Client: The target is a reverse transcriptase zinc-binding domain-containing protein from Brassicaceae.

Target sequence: MWTANYDRLPTRARLAAWGMAISPLCPFCSNYEESRDHLFLGCEYSKEVWGGVFARCHPPSHTFTNWAELLSWIRGAPPKLILLRKLATQSTVYHLWKQRNNLIHNQTSVPAATVFHAIDKEIRNIISTRRHRKHFDKLMILWLR

Starting minibinder: DDDDDDDDDEEILFLLYLMLTMIMKYSGGNSEVFERALDIVKNTDDPEEAWDKLFELFVEVMQ

Folding the sequences together gives this model.
């Protein structure tokens, strides 16, 4: 069951500011305050997940510090690789958020490699299902090389 | 090959559709966020630009 829109769905930091008994720290690492930038980009757990994804999409030359750098990396490729980078990026953000909620609500801790394997399986399933589409026939080769 | 331009846009539009479904599930289907997402898709002619705007919104709502 999903809750209301983001304007009314507080992060743990917002809940802590409201005096609720919820830790404002990142649920993956417990070392930094949970924020969008830390949860998705800065946390060592999330960086490990991204590391697997980057390796499949022609990795960047340096680590990112913000969303603009991630988007620039996505665009710095030929069109078919851009498509793959977009697919993998949106899948990664979704799966990191899903695991964050799994930790908060079900207290289920899994290794970063498990999250990456879920992303990998999802991407391979999407590409395989659409393999007869013009641009998807080459994506499996790119993803698996 | 260039005569298949509609097919090229189809793949990016598929990615937009996937993000819209994720946003709808997250927002409960009745939020200002979902209306903003629909507005981006309807009012941005370039699918590449639409993906950028929708992805920014997508990340914004995940916090």
């Amino acid at each position: 069951m999903w809750t209301a829109n983001y304007d009314r769905l507080p992060t743990r930091a917002r809940l802590a500011a409201w005096g609720m008994a919820i830790s404002p720290l990142c649920p993956f690492c417990s070392n930094y305050e949970e924020s969008r930038d830390h949860l998705f980009l800065g946390c060592e757990y999330s960086k490990e997940v991204w590391g697997g994804v980057f390796a499949r999409c022609h990795p960047p030359s340096h680590t990112f510090t913000n969303w603009a750098e991630l988007l620039s990396w996505i665009r710095g490729a030929p069109p078919k690789l851009i498509l793959l980078r977009k697919l993998a990026t949106q899948s990664t953000v979704y799966h990191l958020w899903k695991q964050r909620n799994n930790l908060i609500h079900n207290q289920t801790s899994v290794p970063a490699a498990t999250v990456f394997h879920a992303i990998d399986k999802e991407i391979r399933n999407i590409i395989s299902t659409r393999r007869h589409r013009k641009h998807f026939d080459k994506l499996m080769i790119l993803w698996l090389r | 090959d260039d005569d298949d331009d509609d097919d090229d846009d189809e793949e990016i539009l598929f990615l937009l559709y996937l993000m819209l479904t994720m946003i709808m599930k997250y927002s409960g289907g009745n939020s200002e966020v979902f209306e903003r997402a629909l507005d981006i898709v309807k009012n941005t002619d370039d699918p590449e630009e639409a993906w950028d705007k929708l992805f920014e919104l997508f990340v914004e709502v995940m916090q």

Consultant: All structures and binding outcomes here are computed, not measured.

Client: The first trial changes the binder's M to L at position 19, Y to M at position 26 and M to A at position 62. What happens?

Consultant: Predicted affinity rises sharply, making this the best design so far. In helix 1, L19 keeps the contact with target Q90, while M26 reaches target Y94 as well as W97. In helix 3, A62 retains target F40 but gives up W97. Flexible methionine may fit this aromatic patch better than tyrosine, though no mutation is tested alone.

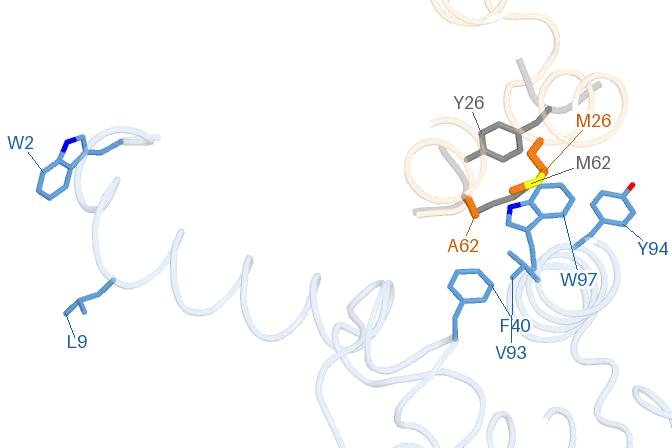
M62A and Y26M near target F40, Y94 and W97, with old side chains gray, new ones orange and target residues blue. These views use one predicted model apiece and draw its polar contacts as dashes; the text counts only contacts that most of the models share.

Client: Building on that, what about F to W at position 14, A to K at position 62 and Q to D at position 63?

Consultant: It is predicted to bind much worse. In helix 1, W14 adds target L87 and F136, and terminal D63 trades target R36 for a salt bridge with R100. But K62 leaves target F40, and binder L15 loses its backbone hydrogen bond to Q90. Those losses may outweigh the gains.

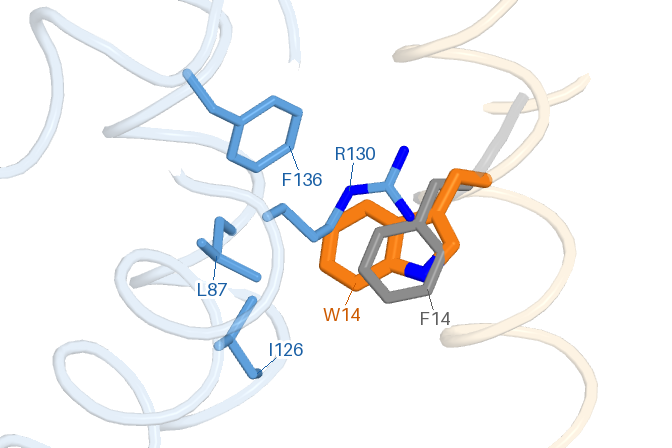
F14W beside target L87, I126, R130 and F136.

Client: And E to D at positions 10, 11 and 48?

Consultant: Predicted affinity is about unchanged, so these mutations are not kept. In helix 1, D10 loses its salt bridge to target R130, but D11 pairs with R130 and R133. In helix 3, D48 still pairs with target K86. Shorter acids apparently serve this basic surface too.

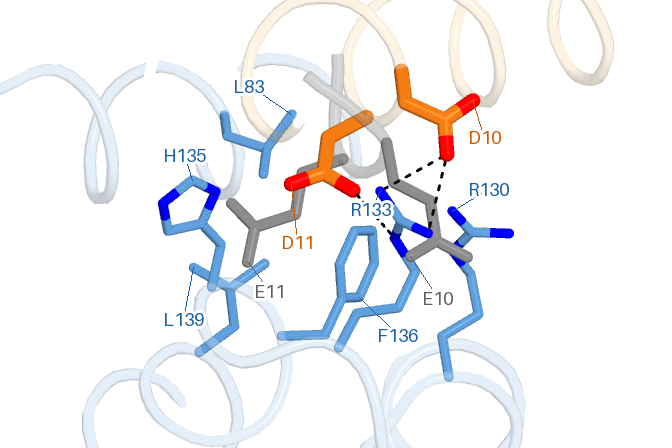
E10D and E11D near target R130, R133 and H135.

Client: What about D to E at position 8, E to Q at position 11 and L to A at position 19?

Consultant: This is a far poorer predicted binder, with no reliable placement on the target. Previously, D8 paired with target K80, E11 lay against L83, H135 and F136, and L19 met Q90. Removing charge at 11 or bulk at 19 could be responsible.

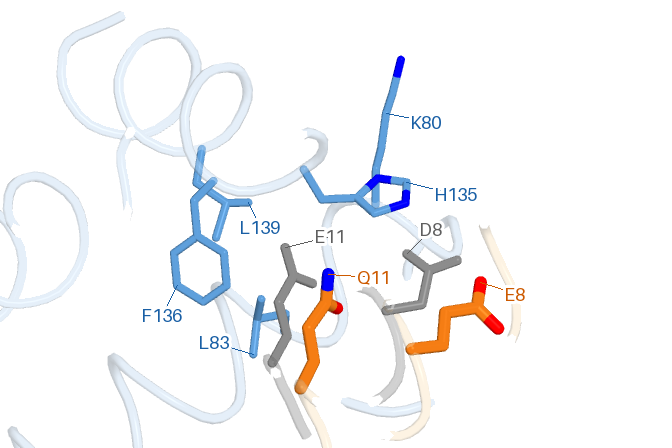
D8E and E11Q near target K80, L83 and H135.

Client: Suppose we change D to E at position 7, E to R at position 10 and I to L at position 12?

Consultant: It is predicted to bind about as well, and is set aside. R10 puts a positive charge beside target R133, but binder E7 and E11 now form salt bridges with that arginine, perhaps compensating. L12 only grazes target L83, which I12 rested against.

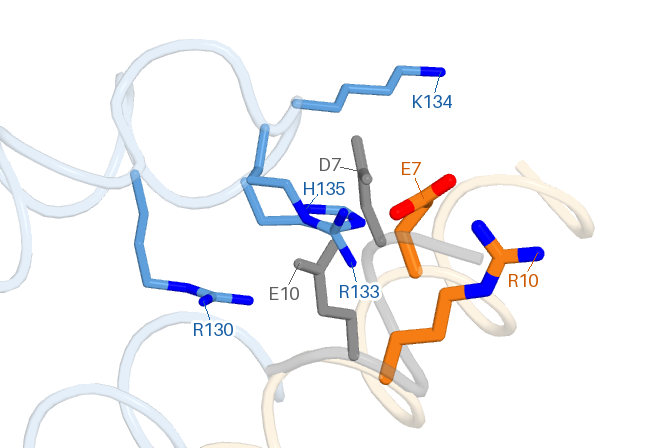
D7E and E10R near target R130, R133 and H135.

Client: How about D to P at position 7, E to K at position 60 and Q to K at position 63?

Consultant: Predicted binding hardly changes, so the best design so far stands. The binder shifts, with P7 leaving target H135 for I82 and L83. K60 makes a backbone hydrogen bond to target R36, and K63 adds E34. Both ends of the binder seem adaptable.

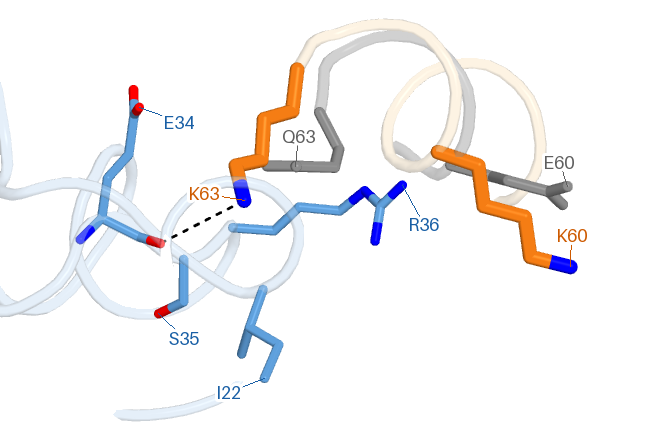
E60K and Q63K near target E34, S35 and R36.

Client: What follows from F to K at position 14, F to Q at position 58 and V to K at position 59?

Consultant: These mutations are predicted to weaken binding greatly, and the docking is uncertain. F14 covered target I126 and R130. In helix 3, F58 covered target Q90, V93 and Y94, and V59 met R36 and W67. Polar replacements probably suit these largely hydrophobic patches poorly.

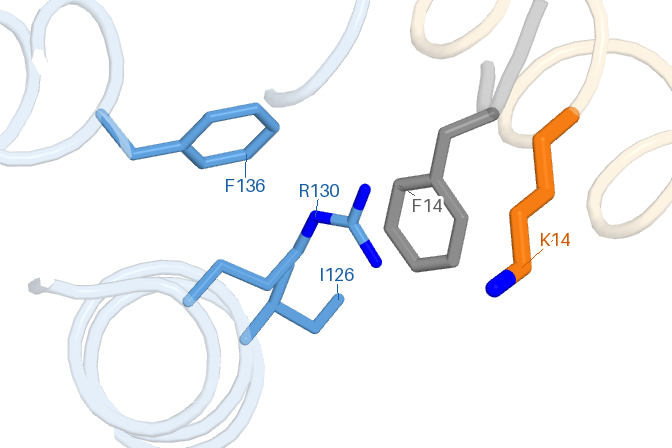
F14K laid onto the earlier pose, near target I126, R130 and F136.

Client: And E to D at position 11, L to V at position 19 and F to Q at position 55?

Consultant: Predicted affinity falls steeply, with no dependable pose. D11 was tolerated earlier, so suspicion falls on the other mutations. Valine shortens the side chain facing target Q90, and glutamine removes the helix 3 ring that lay on target W67, L71 and T89.

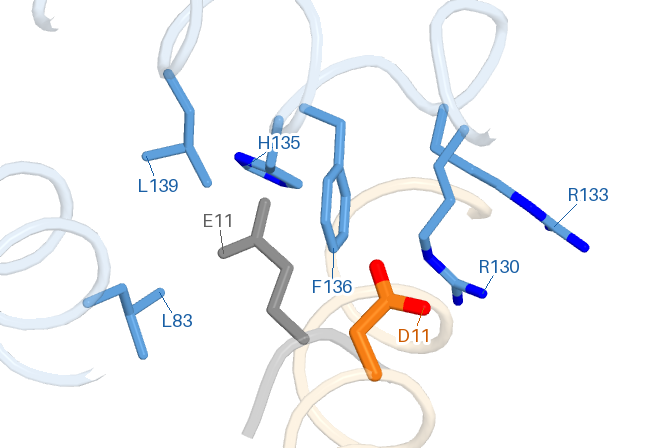
E11D laid onto the earlier pose, near target R130, R133 and H135.

Client: What of E to M at position 11, L to Y at position 15 and A to W at position 62?

Consultant: It is predicted to bind far more weakly, and its position is unresolved. Position 11 loses its charge. Larger rings replace L15, which nestled against target L83, K86 and L87, and A62, beside target F40. Crowding is plausible but unproven.

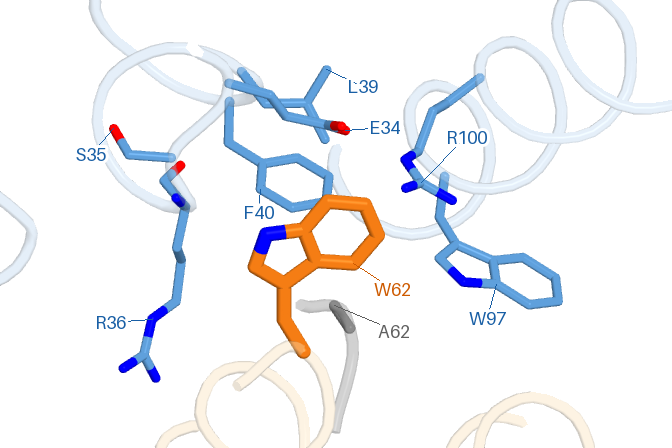
A62W laid onto the earlier pose, near target R36, F40 and W97.

Client: Next, L to H at position 15, L to V at position 19 and E to Y at position 60?

Consultant: The result is a much poorer predicted binder, without a trustworthy pose. E60 only brushed target R36, so the leucines seem likelier causes. Histidine brings polarity to the target's L83 and L87, and valine may reach Q90 less well.

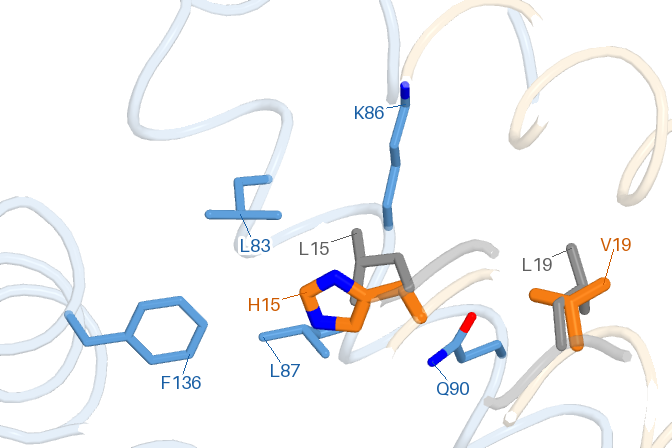
L15H and L19V near target L83, L87 and Q90.

Client: How do E to Q at position 10, L to H at position 19 and Q to Y at position 63 fare?

Consultant: Predicted affinity drops a long way. Q10 replaces salt bridges to target R130 and R133 with a hydrogen bond to R133. H19 still meets target Q90, and Y63 spreads across E34, S35 and R36. Since position 10 tolerated even arginine, H19 is a suspect, but the contacts don't explain the drop.

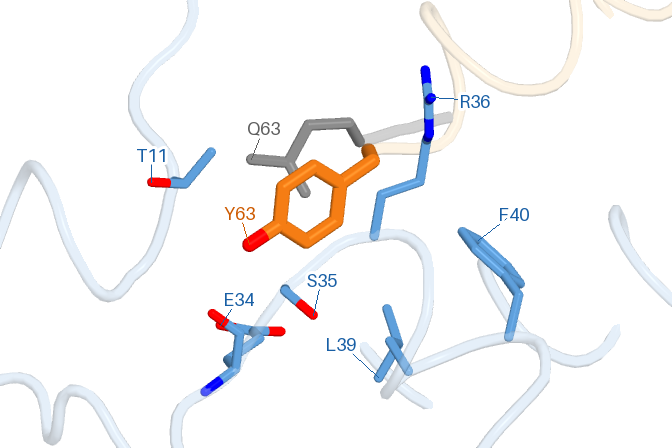
Q63Y beside target E34, S35 and R36.

Client: Within helix 3, what about E to Y at position 48, F to L at position 55 and V to Q at position 59?

Consultant: It is predicted to bind worse. Y48 touches target I82 and K86 but loses the salt bridge. The smaller L55 no longer reaches target L71, which binder W51 also leaves. Q59 gains a hydrogen bond to target R36, apparently too little compensation.

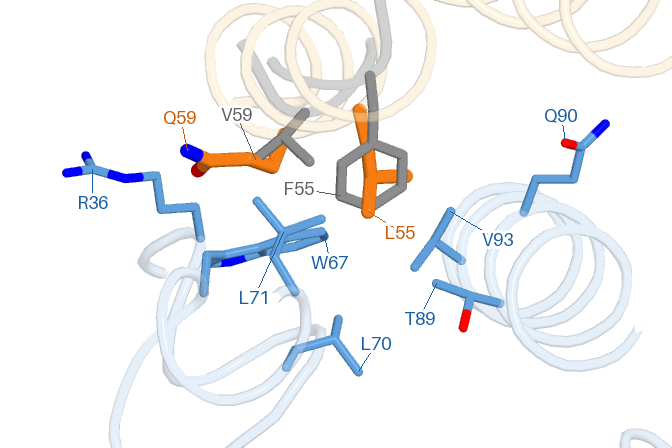
F55L and V59Q near target R36, W67, L71 and T89.

Client: And E to K at position 11, L to I at position 15 and V to Y at position 59?

Consultant: Together they are predicted to weaken binding severely, leaving no convincing pose. K11 reverses a charge near the target's R130 and R133. Isoleucine reshapes the contact with target L83 and L87, and tyrosine adds bulk by W67. Any could contribute.

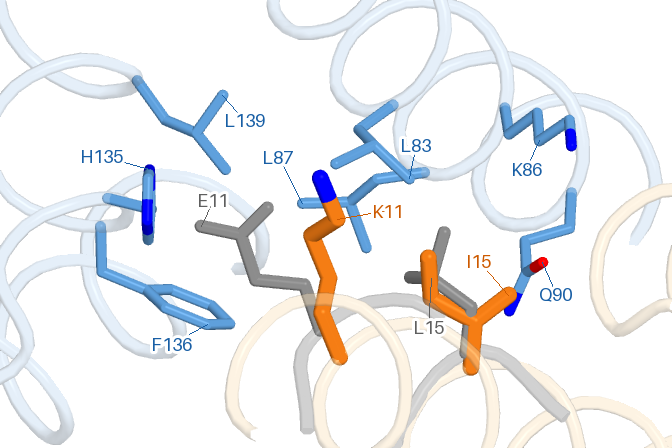
E11K and L15I laid onto the earlier pose, near target L83, L87 and H135.

Client: What about D to M at position 2, D to Y at position 8 and L to Q at position 18?

Consultant: This is predicted to bind more tightly and becomes the best design so far. Early in helix 1, Y8 gives up the salt bridge to target K80 but lies against P79, L83 and H135, hydrogen bonding to P79's backbone. Binder E11 gains a salt bridge to R133. M2 makes no lasting contact and Q18 only skims the target, so Y8 is the likeliest contributor, though it is not isolated.

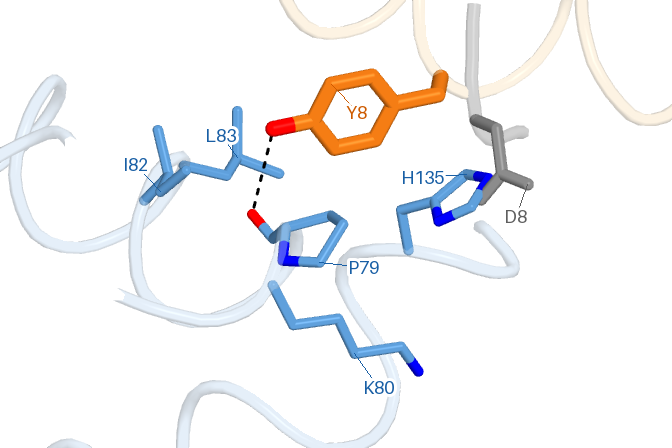
D8Y among target P79, K80, L83 and H135.

Client: From there, I to Y at position 12, F to D at position 14 and L to Y at position 15?

Consultant: Predicted affinity falls heavily. Y12 has no stable target contact, and D14 gains salt bridges to target R130 and R133 but loses I126. Y15 keeps leucine's partners, yet the binder shifts and Y8 leaves target P79. Charge pairing seems a poor substitute for hydrophobic fit here.

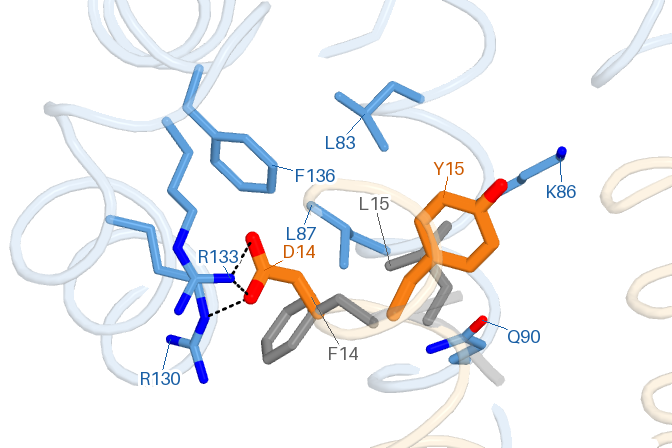
F14D and L15Y near target L83, L87, R130 and R133.

Client: And E to F at position 11, K to R at position 53 and Q to R at position 63?

Consultant: It is predicted to bind much worse, with no clear docking. K53 had no persistent target contact, and position 63 accepted lysine earlier. That points tentatively to F11, which cannot keep glutamate's salt bridges with target R130 and R133.

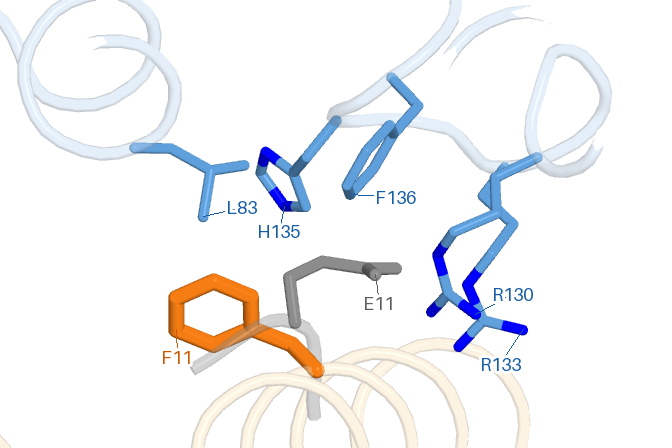
E11F laid onto the earlier pose, near target R130, R133 and F136.

Client: Which design is best overall, and what does this target want?

Consultant: The best carries L19, M26 and A62, plus M2, Y8 and Q18. It is predicted to bind far better than the start, with a confidently modelled interface.

Final sequence: DMDDDDDYDEEILFLLYQLLTMIMKMSGGNSEVFERALDIVKNTDDPEEAWDKLFELFVEVAQ

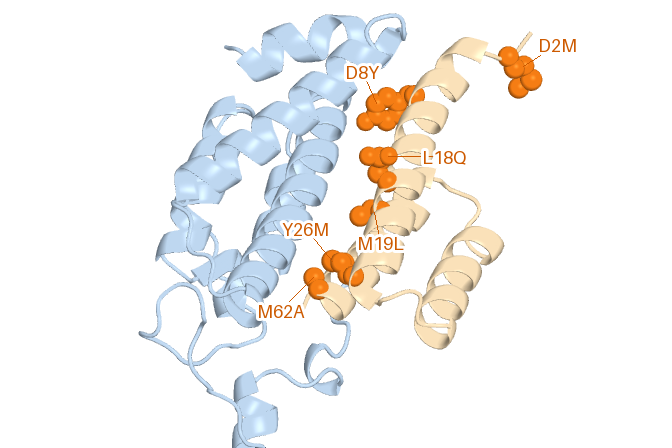
The final complex, with the target pale blue, the binder pale orange and side chains that differ from the start as orange spheres.

The predictions favor hydrophobic contacts along two helices, flanked by acids. In binder helix 1, that means F14 on target I126, L15 on L83 and L87, L19 on Q90, and M22 and M26 around Y94, with Y8 probably helping at P79. In helix 3, it means aromatic W51, F55 and F58 along target L71, W67 and V93, with V59 on W67 and a small A62 by F40. An acid is favored at binder position 11, facing target R130 and R133, and probably at 48, facing K86. Binder positions 7, 10, 60 and 63 look more forgiving.

The predictions argue against removing the acid at 11, replacing F14, L15 or L19, putting polar residues at 55 or 58, and using lysine or tryptophan at 62. Because mutations always came in groups, each preference remains an inference.